Client: How does a binder cover exposed greasy side chains while accommodating the charged groups beside them? That is the problem at this site on a Lentisphaerota dinitrogenase iron-molybdenum cofactor biosynthesis domain-containing protein.

Target: MITLALPIWQGRLSPVFDFCTAVQLYSYCDGVFSAGARLEFVSQDAYGRAALLRGAGVRVLLCGAVSRAHQFALRQAGIELHSHICGEPSALLQAYAAGELHDFRMPGCGRGMRRGCGRGQGRGGRGPGGGRRGAAF

Starting minibinder, 69 residues: MPRIWVPYEFYEDVKQQIKESGVIHIIERRLSPNAVVLRVERPDGETYEFIFGDDEDFPEELVEEEFYQ

Modelled complex:
């Protein structure tokens, strides 16, 4: 059994994790997802939120955009993070089970990963290059 | 100050989500029809900067902190 958390906003995956107030929990067992409790955050702190998820038994988090501070805290808590994705919860859960979450990456939620385009050319886009990290902090 | 890049198509949704979270204020700077920066101050004093845009190379100029002042 695997416990997943998805922050839901207006019926879909929340576009930003750092500002979500709660997550919906799901259990995955034997190919079946079951909706669980809704877990409300009581802290805005990244480590506090990661600890709350860990204490609730969350192993996997699916979310939209997320700050580096939250990414680090979640990974330190041992949570498998799939970020910068979007879509409806049921579709995302099925994609997780099928190993197809890459089709739901922002922007366009699957638009840039149509068949074949994953040859690095399609949308790895500028793959290597891309700007320099001006090291935003 | 945490920075979060978000594709522009989510700008209105993210702005609404931010407002619903109870922030102190939002300062918005539009750079082009499809590029906006929001600076957001939360009640705990933390300031966030959201960079909305669709060009993978777009944030590069923003991280150099060049402004047209």
């Amino acid at each position: 059994m695997i416990t997943l958390a998805l922050p839901i906003w207006q019926g879909r995956l929340s576009p930003v994790f750092d500002f979500c107030t709660a997550v919906q929990l799901y259990s995955y067992c034997d190919g079946v997802f079951s909706a669980g409790a809704r877990l409300e955050f009581v802290s805005q702190d990244a480590y506090g939120r990661a600890a709350l998820l860990r204490g609730a038994g969350v192993r996997v988090l699916l979310c939209g955009a997320v700050s580096r501070a939250h990414q680090f805290a979640l990974r330190q808590a041992g949570i498998e993070l799939h970020s910068h994705i979007c879509g409806e919860p049921s579709a995302l859960l099925q994609a997780y089970a099928a190993g197809e979450l890459h089709d739901f990456r922002m922007p366009g939620c699957g638009r840039g990963m149509r068949r074949g385009c994953g040859r690095g050319q399609g949308r790895g886009g500028r793959g290597p290059g891309g700007g320099r990290r001006g090291a935003a902090f | 100050m945490p920075r979060i890049w978000v594709p522009y198509e989510f700008y209105e949704d993210v702005k609404q989500q931010i407002k619903e979270s109870g922030v102190i204020h939002i300062i918005e700077r539009r750079l082009s029809p499809n590029a906006v920066v929001l600076r957001v101050e939360r009640p705990d004093g933390e300031t966030y900067e959201f960079i909305f845009g669709d060009d993978e190379d777009f944030p590069e100029e923003l991280v150099e902190e060049e402004f047209y002042q």

Consultant: The target presents Trp9, Val16, Phe19 and Met106 alongside charged Arg12 and Asp18. Every structure and outcome here is computed, not measured.

Client: Binder Glu56, in a loop, has no lasting target contact. Before I order Glu56Arg, does it hurt binding?

Consultant: No, it's predicted to be essentially neutral. The pose shifts, but arginine finds no steady partner either, which probably explains the tolerance. The starting design remains our baseline, the best so far.

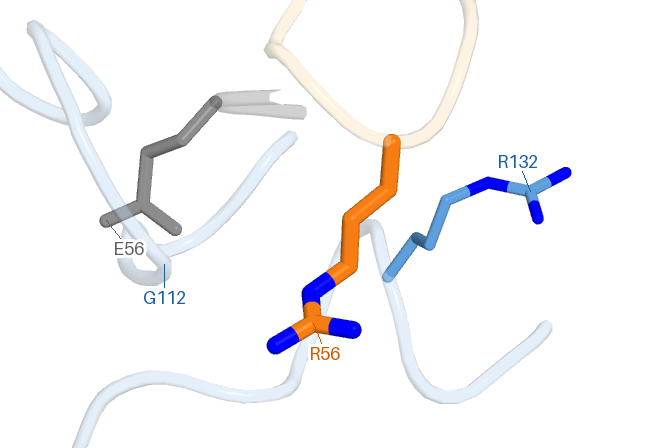
Glu56Arg near target Gly112 and Arg132, with the old binder overlaid on the new pose, old side chain gray, new orange and target residues blue. Only one of the repeated predictions is pictured each time, with dashes for its possible hydrogen bonds; the text counts only contacts that most of the models share.

Client: Binder Arg42, in strand 3, hydrogen-bonds to the target's Asp18 backbone and rests against its Phe19 and Gln44. Binder Asp44 grazes that Gln44, while Glu60 has no steady partner. Does binding survive Arg42Glu + Asp44Gly + Glu60Phe intact?

Consultant: No, predicted binding weakens. Glu42 keeps only target Phe19, and the other two make no lasting contact. Losing the hydrogen bond and putting an acid near target Asp18 are plausible causes, though neither is isolated.

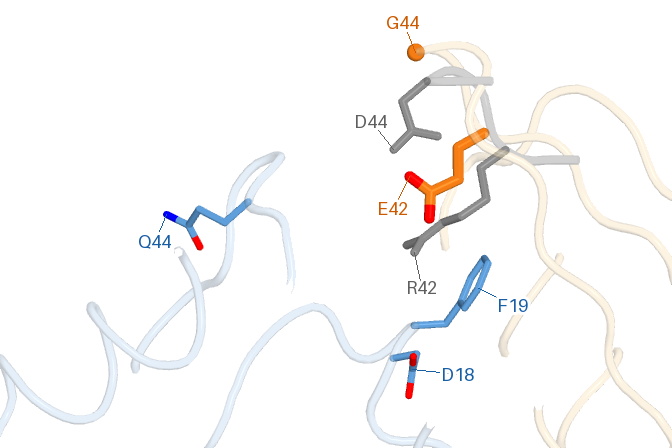
Arg42Glu and Asp44Gly with target Asp18, Phe19 and Gln44.

Client: Binder Val6 skims target Val16 and Ala65, binder Gln16 lies against target Trp9, and Arg42 has its backbone bond. Quick check on Val6Gly + Gln16Phe + Arg42Lys: gain, loss, or wash?

Consultant: A large predicted loss. No reliable pose emerges, so there are no contacts to interpret. Glycine may loosen strand 1, and lysine may not reproduce arginine's bonding geometry.

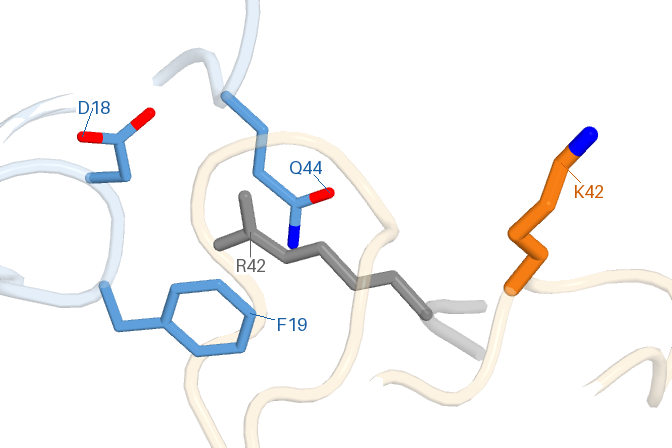
Arg42Lys, overlaid on the earlier pose, with target Asp18, Phe19 and Gln44.

Client: Val6 only just reaches target Val16 and Ala65. Frankly, is Val6Leu bad news for binding?

Consultant: No, good news: predicted binding rises sharply. Leu6 settles against target Ala65 and Met106, suggesting that its extra carbon reaches nonpolar surface that valine cannot. As the pose shifts, binder Val23 meets target Phe19 and binder Tyr48 hydrogen-bonds to target Asp18, although binder Ile4 leaves target Asp18 and Ala65. This becomes the baseline.

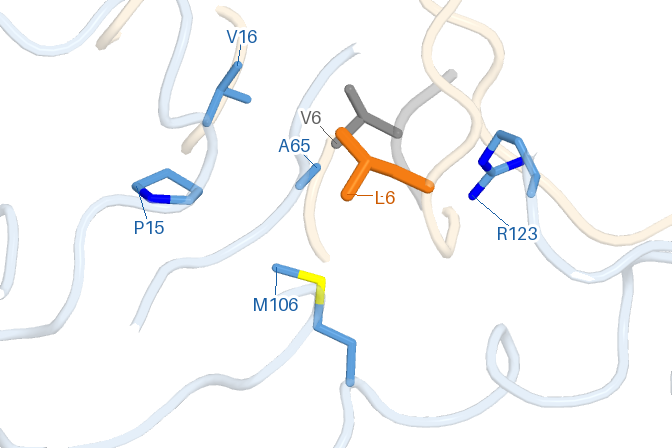
Val6Leu with target Val16, Ala65 and Met106.

Client: Binder Val40, in strand 3, sits against target Phe19, while Asp44 and Glu60 remain peripheral. Could Val40Glu + Asp44Lys + Glu60Lys cost some grip?

Consultant: Yes, the modelled grip loosens greatly. Glu40 still meets target Phe19, but binder Val23 loses that ring, Arg42 loses its backbone bond, and neither lysine finds a steady partner. I suspect the cost of stripping water from a carboxylate beside an aromatic ring, though the lysines could contribute.

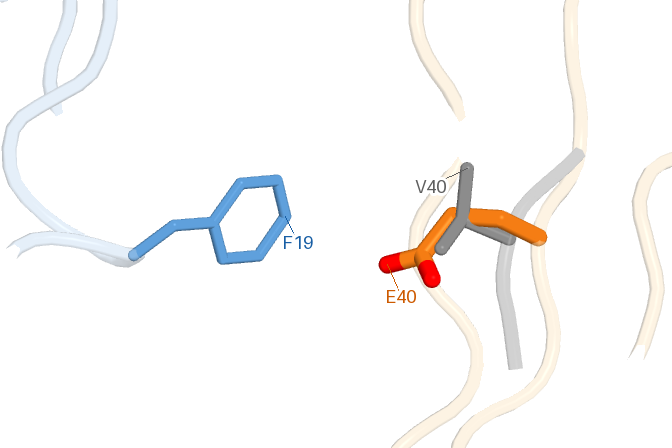
Val40Glu with target Phe19.

Client: The binder's loop residue Asp44 brushes target Gln44. Would Asp44Ser bind less well than the baseline?

Consultant: No, about as well, by prediction. Serine brushes the same residue, and binder Arg42 gains a hydrogen bond to it. Such a bond may merely replace one to water. The baseline stands.

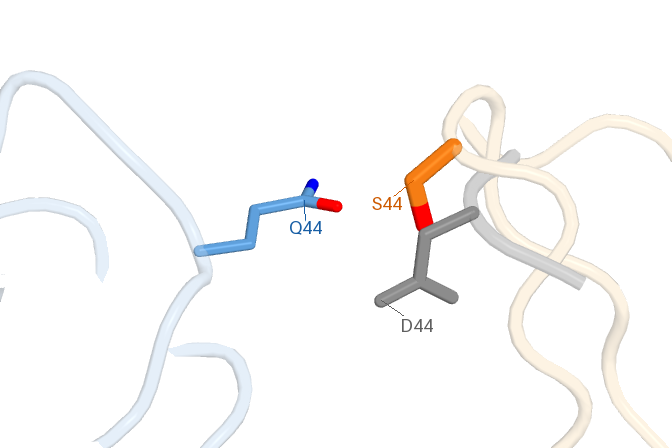
Asp44Ser with target Gln44.

Client: Binder Asp55, also in a loop, grazes target Gly112. Before Asp55Asn goes on the order sheet, does it hurt binding?

Consultant: No, it's computed as essentially neutral. Asparagine grazes target Gly110 instead, so the charge seems dispensable at this marginal contact. We keep Asp55.

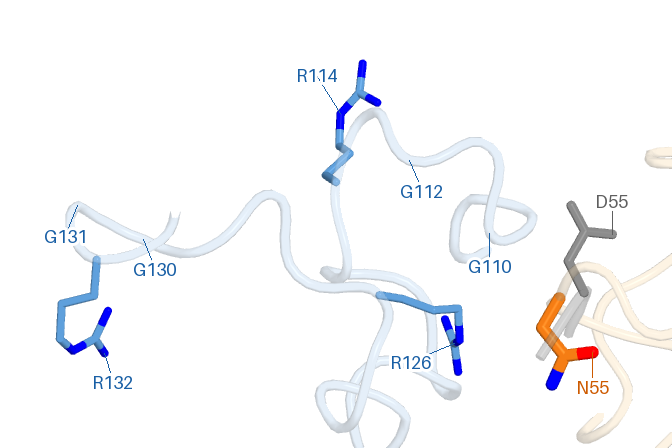
Asp55Asn with target Gly110, Gly112 and nearby arginines.

Client: Binder Trp5 leans on target Arg123. Binder Gln16 and Glu20 both contact target Trp9, Glu20 with a hydrogen bond. Does binding survive Trp5Arg + Gln16Arg + Glu20Ala intact?

Consultant: Yes, intact in the prediction. Arg5 has no steady partner, Arg16 skims target Trp9 and Gln10, and Ala20 touches that tryptophan without the bond. Binder Asp13 loses the ring too. These thinner contacts don't explain the tie, and the baseline stays.

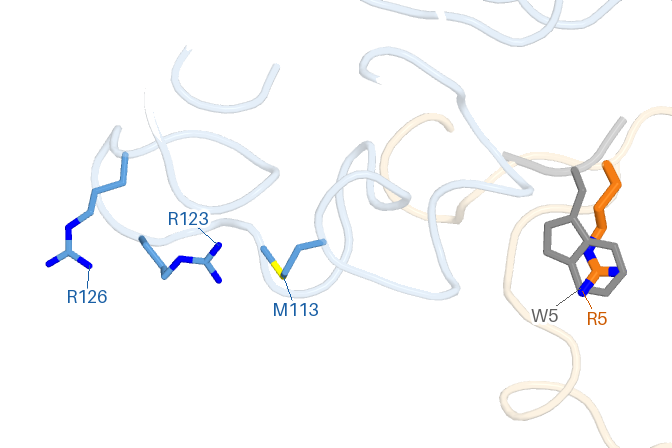
Trp5Arg with target Met113, Arg123 and Arg126.

Client: Binder Gln17, in helix 1, touches target Trp9, Pro15 and Phe19, and hydrogen-bonds to the target's Ser14 and Val16 backbone. Is Gln17Met a gain, loss, or wash?

Consultant: A predicted wash. Methionine gives up the bonds but keeps the packing and extends it to target Val16 and Cys20. Nonpolar burial probably compensates. We keep glutamine.

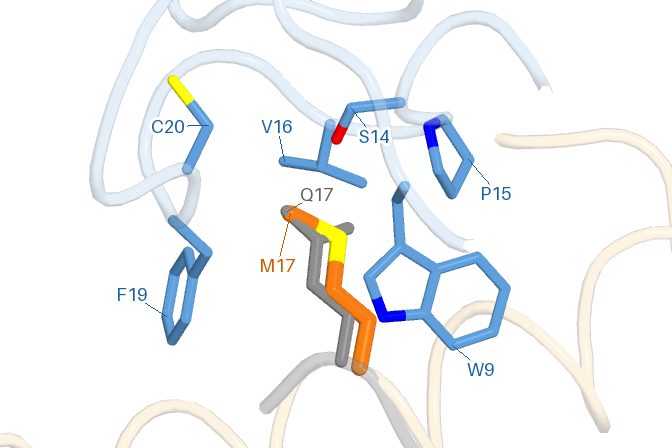
Gln17Met with target Trp9, Ser14, Pro15, Val16, Phe19 and Cys20.

Client: Binder Leu6 contacts target Ala65 and Met106. Binder Asp13 forms a salt bridge with target Arg12 and, like Glu20, meets target Trp9. Is Leu6Ile + Asp13Leu + Glu20Lys bad news?

Consultant: Yes, predicted binding suffers. Ile6 keeps only target Ala65, Leu13 lies against target Trp9, Arg12 and Pro15 without a salt bridge, and Lys20 merely grazes target Trp9 and Gln10. Isoleucine's earlier branching may shorten its reach, and the lost charge pair may also matter.

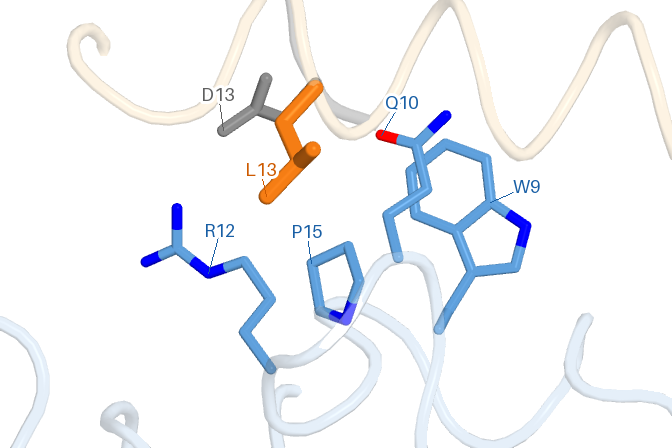
Asp13Leu with target Trp9, Gln10, Arg12 and Pro15.

Client: Binder Glu60, in helix 2, has no regular target partner. Could Glu60Tyr cost the binder some grip?

Consultant: No, the expected grip stays as before. Tyrosine just reaches target Arg132, probably too lightly to matter. It isn't carried forward.

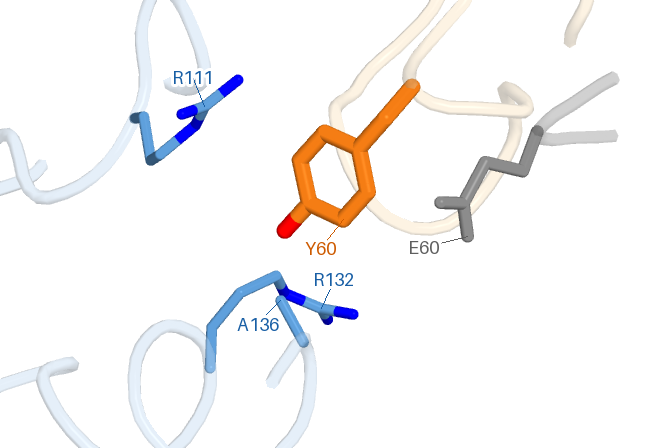
Glu60Tyr near target Arg111, Arg132 and Ala136, with the old binder overlaid on the new pose.

Client: Beside Leu6 and its patch, binder Pro7 touches target Pro107 and Cys109, and binder Phe10 touches target Cys86, Met106 and Pro107. Would Leu6Ala + Pro7His + Phe10Tyr bind less well than the baseline?

Consultant: Yes, far less well, by prediction. Ala6 loses target Ala65 and Met106 and only skims its Cys109. His7 keeps target Pro107, while Tyr10 retains the old contacts and adds target Cys117. Shrinking position 6 is a likely cause, but this candidate cannot separate the replacements.

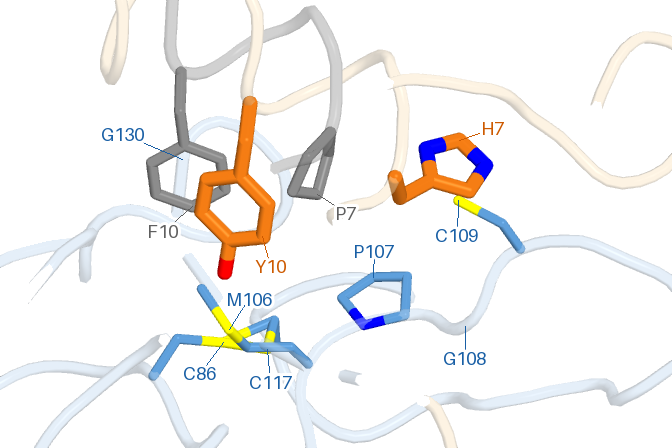
Phe10Tyr and Pro7His with target Cys86, Met106, Pro107 and Cys109.

Client: Binder Arg42 holds the target's Asp18 backbone, Phe19 and Gln44. Before I order Arg42Tyr alone, does it hurt binding?

Consultant: Yes, predicted binding suffers badly. Tyrosine keeps only target Phe19, and binder Val23 and Val40 both come off that ring. This isolates position 42: arginine's flexible stem and hydrogen-bonding tip apparently fit where a rigid ring does not.

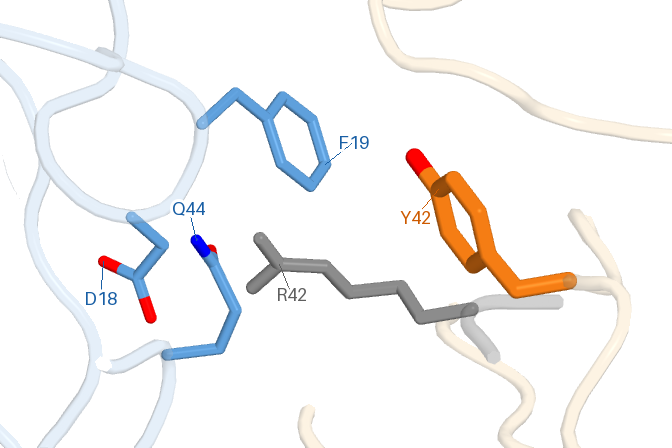
Arg42Tyr with target Asp18, Phe19 and Gln44.

Client: Binder Ile4 rests on target Ser67, and Gln16 on target Trp9, with Arg42 as before. Does binding survive Ile4His + Gln16Phe + Arg42Glu intact?

Consultant: No, modelled binding weakens greatly. His4 moves to target Ala65 and Val66, Phe16 stays on target Trp9, and Glu42 again keeps only target Phe19. Removing arginine is the leading suspect, though the others may add to the damage.

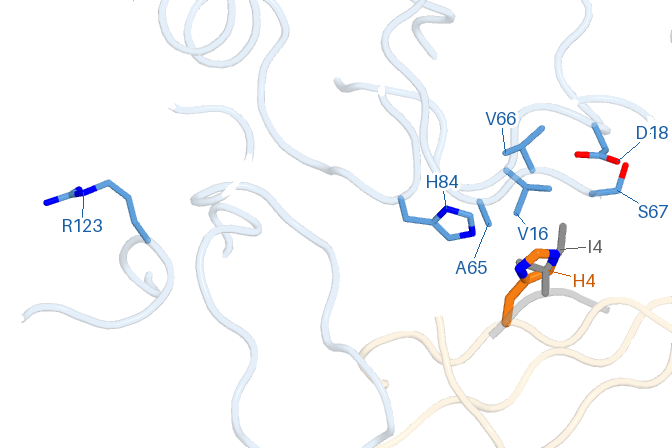
Ile4His with target Ala65, Val66 and Ser67.

Client: Binder Tyr48, in strand 4, hydrogen-bonds to target Asp18 and touches its Phe19. Phe10 covers the target's Met106 patch, and Asp13 pairs with target Arg12. Quick check on Phe10Tyr + Asp13Glu + Tyr48Ser: gain, loss, or wash?

Consultant: A large computed loss. Ser48 keeps target Phe19 but loses Asp18, Glu13 meets target Trp9 and Pro15 without the salt bridge, and Tyr10 loses target Cys86. Binder Gln17 also loses its backbone bond. Side-chain length may matter at both 13 and 48, but neither is isolated.

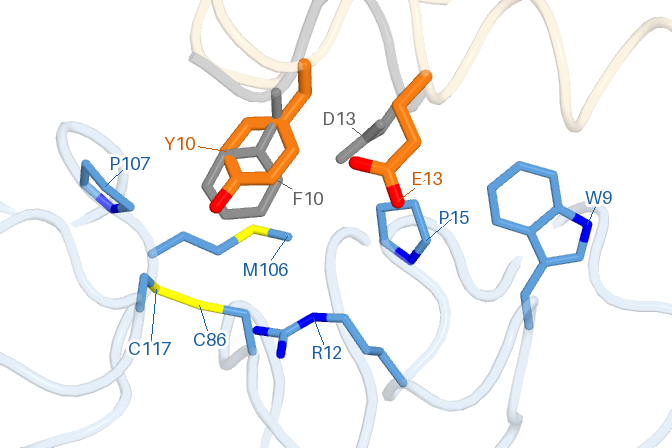
Phe10Tyr and Asp13Glu with target Trp9, Arg12, Cys86 and Met106.

Client: Binder Phe10 contacts target Cys86, Met106 and Pro107, Gln16 contacts target Trp9, and binder Glu41 has no steady partner. Frankly, is Phe10Met + Gln16Glu + Glu41Arg bad news?

Consultant: No, good news: predicted binding rises. Met10 keeps only target Met106, and Arg41 makes no lasting contact. Glu16 stays on target Trp9 and, along with binder Glu20, gains a hydrogen bond to target Gln10. Those bonds may explain the gain, although no single replacement can take the credit. This becomes the baseline.

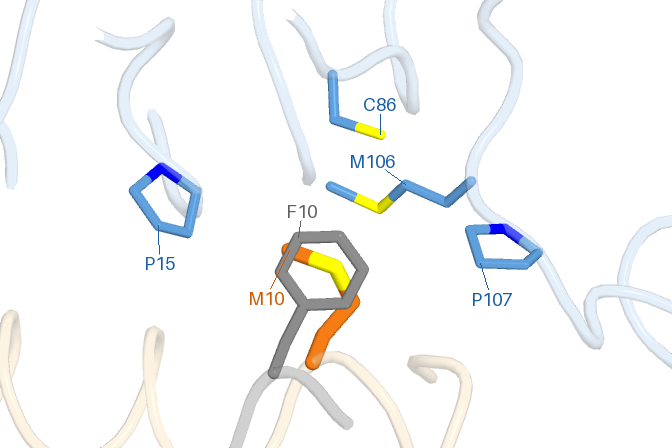
Phe10Met with target Pro15, Cys86, Met106 and Pro107.

Client: Which design comes out best overall?

Consultant: That one, carrying Val6Leu + Phe10Met + Gln16Glu + Glu41Arg. It is predicted to bind far better than the start, with a confidently modelled interface.

Its sequence: MPRIWLPYEMYEDVKEQIKESGVIHIIERRLSPNAVVLRVRRPDGETYEFIFGDDEDFPEELVEEEFYQ

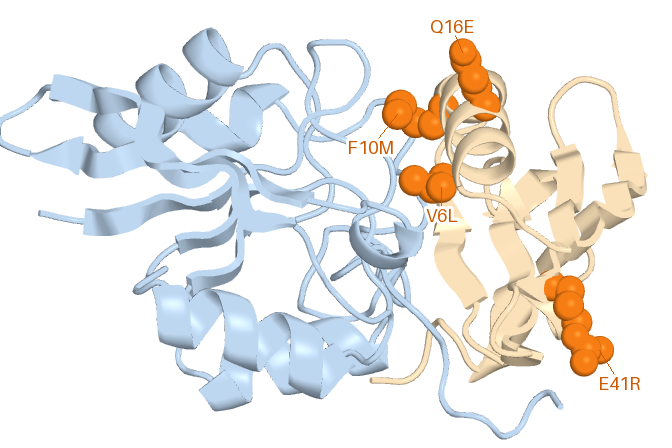
The final complex, with the target pale blue, the binder pale orange and side chains that differ from the start as orange spheres.

Client: So what does this target want from a binder?

Consultant: Most clearly, the predictions favor leucine at binder position 6, reaching target Ala65 and Met106, and arginine at 42, bonding to the target's Asp18 backbone. They also favor surrounding target Phe19 with nonpolar surface, here from binder Ile18, Val40, Tyr48 and Phe50, with the tyrosine also bonding to target Asp18.

Along helix 1, they lean toward aspartate at 13 for target Arg12, methionine at 10 for target Met106, and glutamates at 16 and 20 for target Trp9 and Gln10, though that evidence comes from combined replacements. Position 17 accepts glutamine or methionine, and the single replacements at 44, 55, 56 and 60 change little.

The predictions argue against replacing Arg42 and, less directly, against shortening 6 or 48, putting an acid at 40, or giving up the salt bridge at 13.